# Reading a nanobody interface on holo-[acyl-carrier-protein] synthase

The starting design is a nanobody that sits against helices and adjoining loops of its target, holo-[acyl-carrier-protein] synthase, using all three CDR loops and part of its framework. Every structure and binding outcome here is a computed prediction, not an experimental measurement.

Target sequence: MKNVTSIEHPSVGIDIIEIDRIARTLARFGERFLHRVYTEDEIDYCRGKPSRLAARFAAKEAVSKALGVGIVWREGVYWRDVEVTRDRRGKPGVRLYGGALERAQQEGLLNWSLSLSHSREYAVAMVVAT

Starting nanobody: QVQLQESGGGLVQPGGSLRLSCAASGTIVSRNNMGWYRQAPGKERELVASILRIGLPIYAESVEGRFTISRDNVKNTLYLQMNSLKPEDTAMYYCRDDTTQSWGQGTQVTVSS

A model of the two together, with the target as the first chain:
Amino acid sequence: MKNVTSIEHPSVGIDIIEIDRIARTLARFGERFLHRVYTEDEIDYCRGKPSRLAARFAAKEAVSKALGVGIVWREGVYWRDVEVTRDRRGKPGVRLYGGALERAQQEGLLNWSLSLSHSREYAVAMVVAT
Amino acid sequence: QVQLQESGGGLVQPGGSLRLSCAASGTIVSRNNMGWYRQAPGKERELVASILRIGLPIYAESVEGRFTISRDNVKNTLYLQMNSLKPEDTAMYYCRDDTTQSWGQGTQVTVSS
């Protein structure tokens, strides 16, 4: 249970990205891009759909912002250290590994909530960590 | 030298269908990432569909469910099946070998009542 006498605020991250940017990157670099950025479970779920890939990319960026100054991929924190998950009902969540997990533990950010949305042109992700 | 020749464009009514073809030489369509792009007047060229070397198709949101990209390795030809065409699909359509970054000359698709 989080100590409610703390004056700490929840940590928040948000990111928005053009879906076409992700689509063009995937078309250009193919499976190298997929395996550099996404976990196998994310790749299997997305099935090449740019909106799904873009939402997850935005989620990874949002998590990096919530962990600090918004820099996950800097200095050895890898894209695949942040995984977008789904529960049995399809609700998205966040699982952290490696450097992202270590940073989250150091900051006391143990509970993560994620929301994703997209239009035809943009994907957005927001996270709240406590 | 990679050469890409598009064909199959034309005038079609809304709701209609067209099949674009891209005959390739100097490249092997099954070994590269291959794609279709389009450019409407006054707009930037945009990705419509791509098929990765590994066979994974990619579609722009605006065409998902209506367009199908495919290839025929025997004929070394890339295809775009366009169904349920809308006026906003009107554009010059280009075949591209995304791996070599080579372009075709384009084929016009016009969707109007």
């Amino acid at each position: 249970m989080k100590n409610v006498t703390s004056i700490e605020h929840p940590s928040v991250g948000i990111d928005i990205i053009e879906i076409d940017r992700i689509a063009r990157t995937l078309a250009r670099f193919g499976e190298r891009f997929l395996h550099r950025v996404y976990t196998e479970d994310e790749i299997d779920y997305c099935r090449g759909k740019p909106s799904r890939l873009a939402a997850r990319f935005a989620a990874k960026e949002a998590v990096s912002k919530a962990l600090g100054v918004g820099i996950v991929w800097r200095e050895g924190v890898y894209w695949r250290d942040v995984e977008v998950t789904r529960d049995r009902r399809g609700k998205p969540g966040v699982r952290l590994y490696g450097g992202a997990l270590e940073r989250a533990q150091q900051e006391g950010l143990l509970n993560w909530s994620l929301s994703l949305s997209h239009s035809r042109e943009y994907a957005v992700a927001m996270v709240v960590a406590t | 030298q990679v050469q890409l020749q598009e064909s199959g464009g034309g005038l079609v009514q809304p709701g209609g269908s067209l099949r674009l073809s891209c005959a390739a030489s100097g490249t092997i369509v099954s070994r590269n990432n291959m794609g279709w792009y389009r450019q409407a007047p006054g707009k930037e060229r945009e990705l419509v569909a791509s098929i990765l070397r590994i066979g994974l198709p990619i579609y722009a949101e605006s065409v998902e469910g209506r367009f199908t990209i495919s290839r025929d390795n025997v004929k070394n030809t890339l295809y775009l099946q366009m169904n349920s065409l809308k006026p906003e699909d009107t554009a010059m359509y280009y075949c591209r070998d995304d791996t070599t970054q080579s372009w075709g000359q384009g084929t016009q698709v016009t969707v109007s009542s």

Residues are numbered sequentially along each chain, not by an antibody scheme. In the binder's CDR1, Asn33 hydrogen-bonds to the backbone of target Ala27. In CDR2, Leu52 rests on target Leu26 and Gly30, Leu56 on target Gly48, and Ile58 on target Leu26 and Pro50. Binder Arg53 forms a salt bridge with target Glu31, which binder Ile54 also touches.

In CDR3, Asp98 and Gln101 lie against target Ala27 and Arg28, respectively. From the framework, Leu47 meets target Ala23 and Arg24, Glu61 hydrogen-bonds to target Ser51 and touches Arg120, and Glu64 pairs with target Lys49. Each design is made from, and compared with, the best so far, called the template.

## 1. Asp98Asn

Problem: What happens when Asp98Asn removes a negative charge from CDR3?

Solution: Computed binding goes down sharply. Aspartate rests on target Ala27, whereas the variant has no reliable pose. That contact does not explain why so small a change costs so much.

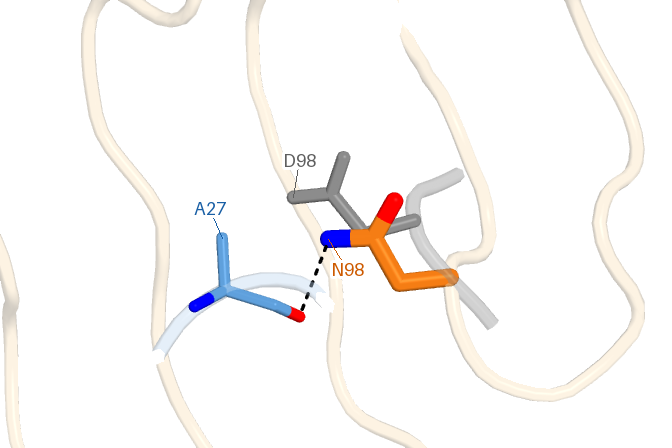
Asp98Asn beside target Ala27, with the old side chain gray, the new one orange and the target blue. The close-ups each come from a single predicted structure, whose polar contacts are dashed; the text counts only contacts that most of the models share.

## 2. Ile54Ser

Problem: How does Ile54Ser, which puts a small polar residue in CDR2, fare?

Solution: The calculation favors it, and it becomes the template. Isoleucine only leans on target Glu31, while serine hydrogen-bonds to it. Binder Leu52 also gains contact with that glutamate, although binder Arg53 loses its salt bridge. A hydroxyl probably suits this acidic neighbor better than a hydrocarbon does.

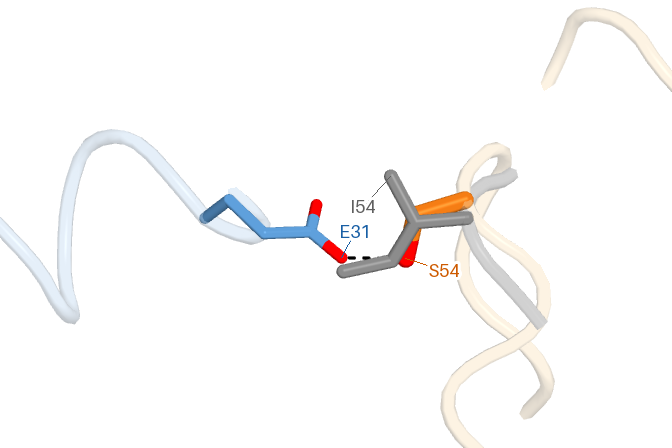
Ile54Ser beside target Glu31.

## 3. Leu52Arg

Problem: What does the long, charged side chain of Leu52Arg do in CDR2?

Solution: It is strongly disfavored. Leucine lies against target Leu26, Gly30 and Glu31, and with arginine the binder cannot be placed with confidence. Despite the nearby glutamate, this spot may be too tight and nonpolar for it.

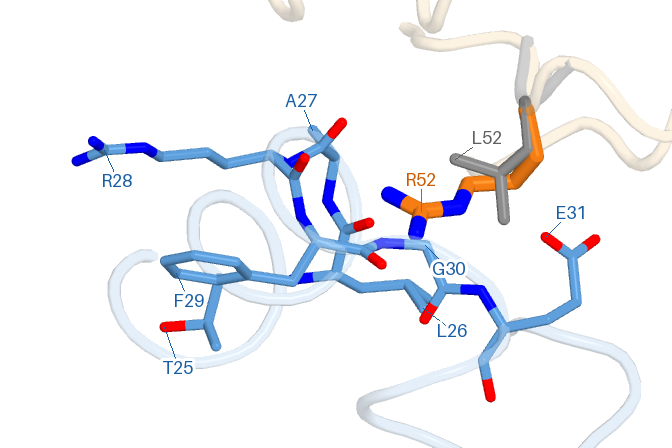
Leu52Arg laid onto the template's pose, with target Thr25 through Glu31.

## 4. Asn33Tyr and Leu56Gln

Problem: What comes of pairing Asn33Tyr in CDR1 with Leu56Gln in CDR2?

Solution: Computed binding falls steeply, and no dependable pose emerges. In the template, Asn33 hydrogen-bonds to the backbone of target Ala27 and Arg28, while binder Leu56 only grazes the target. A bulky ring may disrupt those bonds, but the two mutations cannot be judged separately.

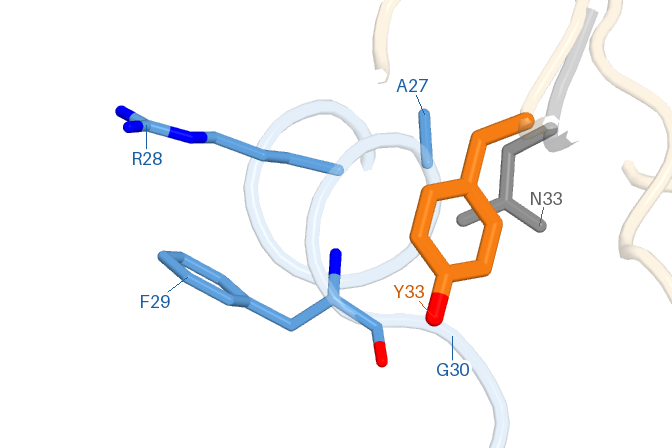
Asn33Tyr laid onto the template's pose, with target Ala27 through Gly30.

## 5. Leu52Val and Asp98Gly

Problem: Leu52Val shortens a CDR2 side chain and Asp98Gly removes one from CDR3. What follows?

Solution: The pair is heavily disfavored by the calculation, and its placement is uncertain. Valine may fall short of target Leu26 and Gly30, and glycine has no side chain to set against target Ala27. Either could be responsible.

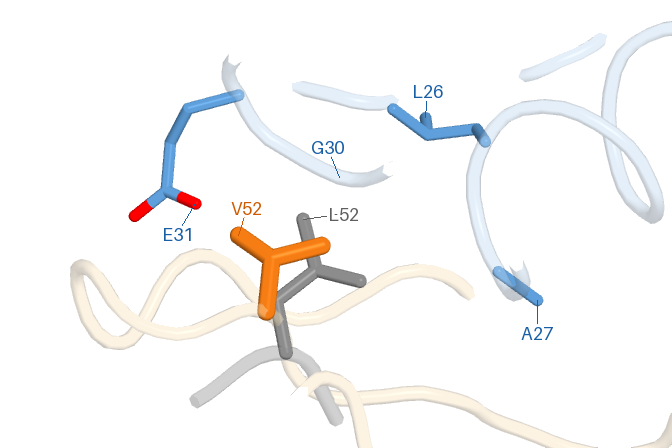
Leu52Val with target Leu26, Ala27, Gly30 and Glu31.

## 6. Ser54Val

Problem: Which way does Ser54Val, a small nonpolar replacement in CDR2, move the prediction?

Solution: Computed binding goes down, so serine stays. Valine touches target Glu31 without hydrogen-bonding to it, and binder Leu52 loses its contact with that residue. This supports the idea that the hydroxyl matters.

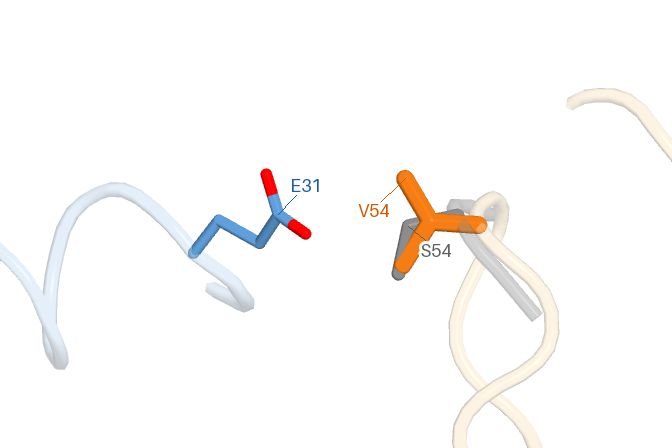
Ser54Val beside target Glu31.

## 7. Leu52His

Problem: How does the calculation treat the polar ring that Leu52His brings to CDR2?

Solution: It ranks far below the template. Leucine's contacts with target Leu26, Gly30 and Glu31 give way to an unresolved pose. A flat, polar ring is probably a poor substitute for a branched hydrocarbon here.

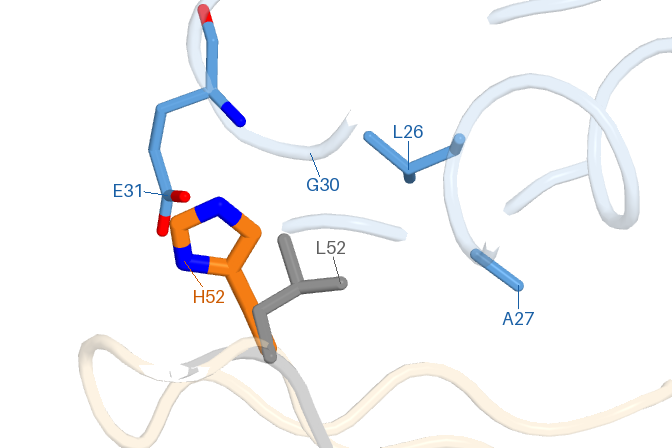
Leu52His laid onto the template's pose, with target Leu26, Ala27, Gly30 and Glu31.

## 8. Asn33Tyr and Asp98Trp

Problem: What if Asn33Tyr and Asp98Trp add aromatic rings to CDR1 and CDR3?

Solution: Computed binding drops a long way, leaving no trustworthy pose. Both original residues contact target Ala27, so two large rings may crowd the same stretch of helix. Neither mutation is tested alone.

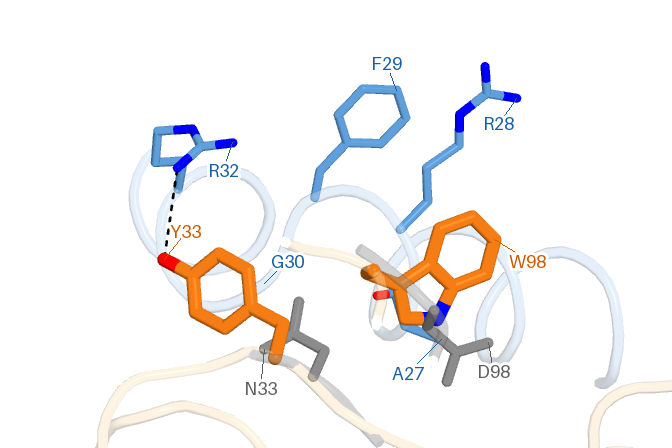
Asn33Tyr and Asp98Trp with target Ala27 through Gly30 and Arg32.

## 9. Leu52Trp

Problem: What is the effect of Leu52Trp, which gives CDR2 the largest side chain available?

Solution: The design is strongly disfavored, with no convincing placement. Leucine sits against target Gly30, where the surface is essentially backbone, and there may be no room for an indole.

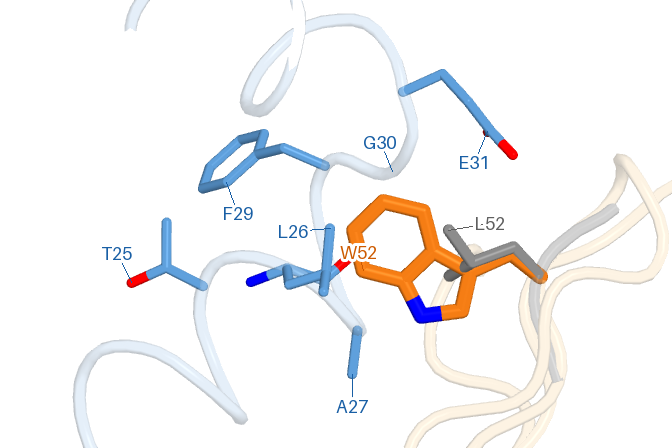
Leu52Trp laid onto the template's pose, with target residues including Leu26, Gly30 and Glu31.

## 10. Leu52Phe

Problem: Where does Leu52Phe, with its purely nonpolar ring, leave the design?

Solution: Computed binding goes down markedly. No reliable pose replaces leucine's fit against target Leu26, Gly30 and Glu31. Hydrophobicity alone seems insufficient, and shape probably counts too.

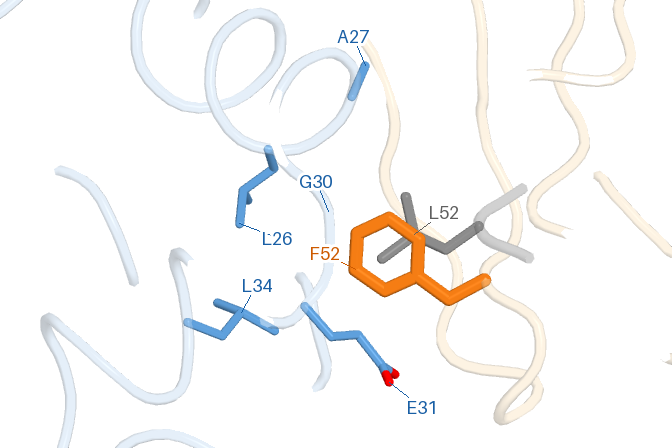
Leu52Phe with target Leu26, Ala27, Gly30, Glu31 and Leu34.

## 11. Pro57Lys and Asp98Gln

Problem: How do Pro57Lys in CDR2 and Asp98Gln in CDR3 perform together?

Solution: They are strongly disfavored, and the pose is uncertain. Binder Pro57 makes no lasting target contact but may shape its loop, while glutamine lengthens the side chain facing target Ala27. The contacts do not reveal which matters.

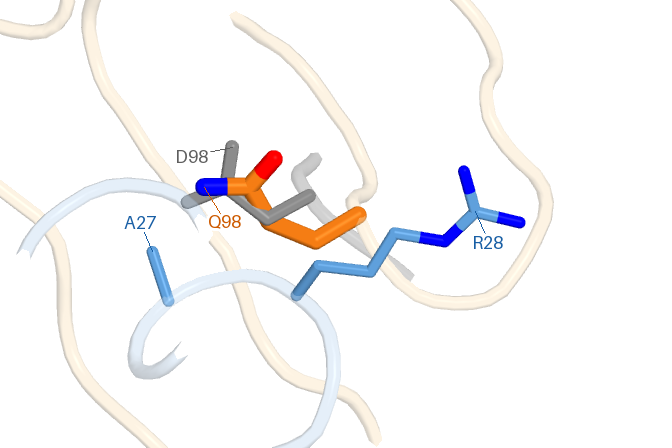
Asp98Gln with target Ala27 and Arg28.

## 12. Asp98Asn and Gln101Glu

Problem: What happens when Asp98Asn and Gln101Glu move a negative charge along CDR3?

Solution: Computed binding goes up, and both join Ser54 in the template. Where glutamine simply touches target Arg28, Glu101 forms a salt bridge. Binder Asn98 still rests on target Ala27 and now hydrogen-bonds to its backbone, as binder Asn33 loses its own bond there. Binder Leu47, Ser54 and Ile58 add contacts with target Ala27, Glu31 and Gly48, respectively.

The charge appears well placed beside the arginine. Asp98Asn fares badly in design 1, but that design also lacks Ser54, so Glu101 cannot take sole credit.

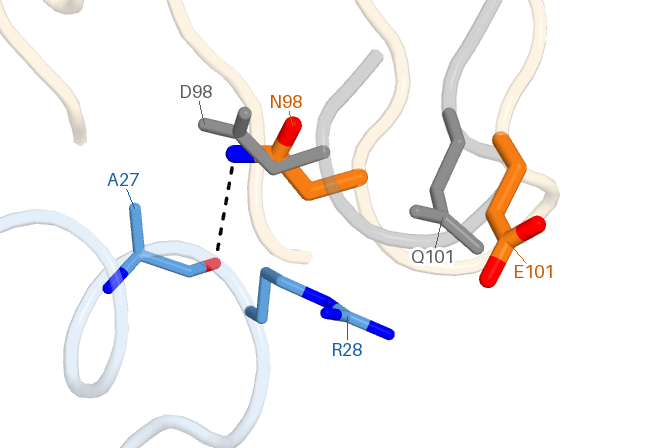
Asp98Asn and Gln101Glu with target Ala27 and Arg28.

## 13. Pro57Val and Ile58Met

Problem: What do two nonpolar exchanges in CDR2, Pro57Val and Ile58Met, produce?

Solution: Computed binding goes down by a wide margin. Valine, like proline, only brushes the target. Methionine keeps target Leu26 and Pro50 and trades Gly48 for Ala23 and Ala27, while binder Glu61 loses its hydrogen bond to target Ser51. These shifts do not clearly explain the loss, though a more flexible loop might.

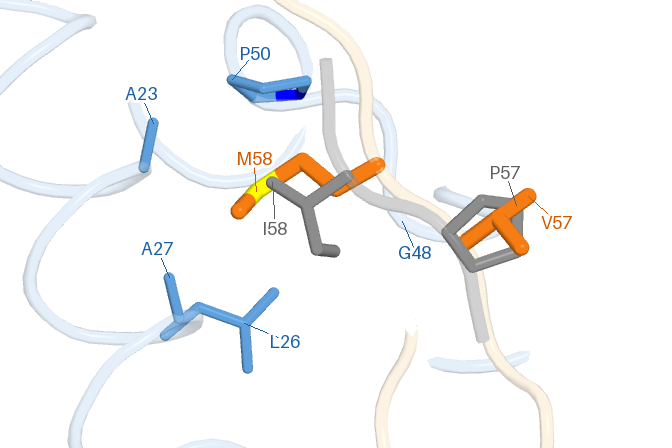
Pro57Val and Ile58Met with target Ala23, Leu26, Ala27, Gly48 and Pro50.

## 14. Arg53Lys and Ser54Asp

Problem: In CDR2, Arg53Lys keeps a positive charge and Ser54Asp adds a negative one. What results?

Solution: The calculation strongly disfavors the pair. Lysine, like arginine, hardly reaches target Glu31, but aspartate replaces serine's hydrogen bonds with a like charge beside it. Binder Leu52 and Ile58 also lose contact with target Glu31 and Gly48, respectively. Repulsion is a plausible cause, though it is not isolated.

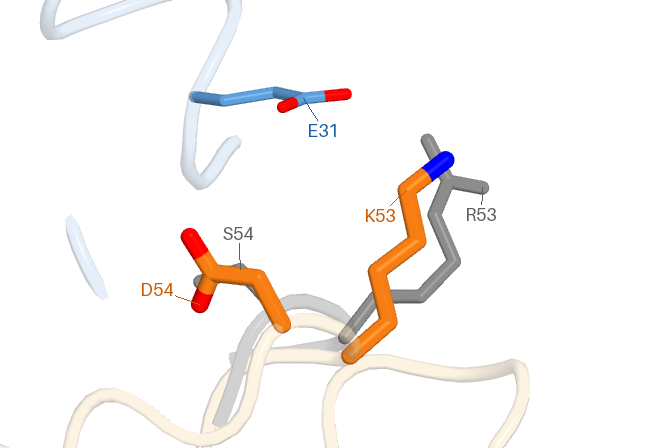
Arg53Lys and Ser54Asp beside target Glu31.

## 15. Leu52Ile

Problem: What does Leu52Ile do by shifting a branch point at constant size?

Solution: Computed binding goes up, making this the template. Isoleucine keeps leucine's contacts with target Leu26, Gly30 and Glu31. Binder Asn98 gains contact with target Arg28, while binder Ile58 leaves target Gly48 and binder Glu61 loses its bond to target Ser51. The contacts leave the gain unexplained, and a subtly better fit is one possibility.

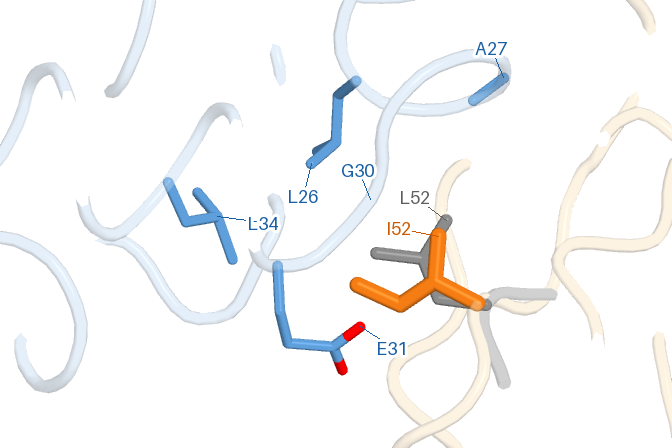
Leu52Ile with target Leu26, Ala27, Gly30, Glu31 and Leu34.

## What the target wants

The best design carries Leu52Ile, Ile54Ser, Asp98Asn and Gln101Glu. Its computed binding is far better than the starting design's, and its interface is confidently predicted.

Final nanobody: QVQLQESGGGLVQPGGSLRLSCAASGTIVSRNNMGWYRQAPGKERELVASIIRSGLPIYAESVEGRFTISRDNVKNTLYLQMNSLKPEDTAMYYCRDNTTESWGQGTQVTVSS

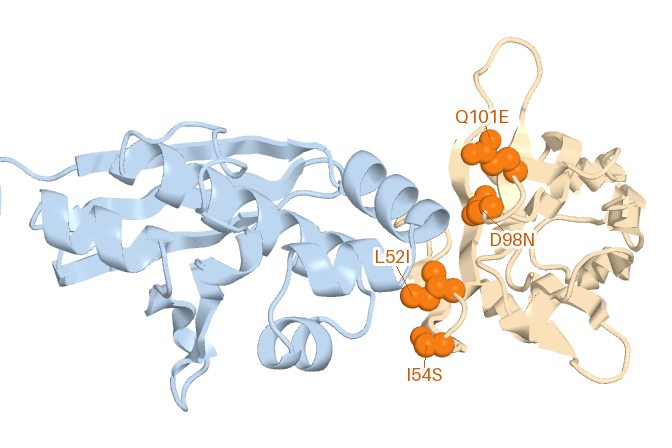
The final complex, with the target pale blue, the binder pale orange and the mutated side chains as orange spheres.

The predictions favor a medium-sized aliphatic residue at binder position 52, against target Leu26 and Gly30, with isoleucine ahead of leucine. At position 54 they favor a small hydrogen-bond donor, serine, facing target Glu31. In CDR3 they favor Asn98 and Glu101 together: an amide for the backbone of target Ala27 and an acid for target Arg28.

Around these, the best design retains binder Asn33 for a backbone hydrogen bond, Leu47, Leu56 and Ile58 for nonpolar contact, and Glu64 for its salt bridge with target Lys49.

The predictions disfavor arginine or rings at binder position 52, and isoleucine or valine at 54. Aspartate at 54, valine at 52, tyrosine at 33, glycine, tryptophan or glutamine at 98, and changes at 56 to 58 also merit caution, although they appear only in paired mutations.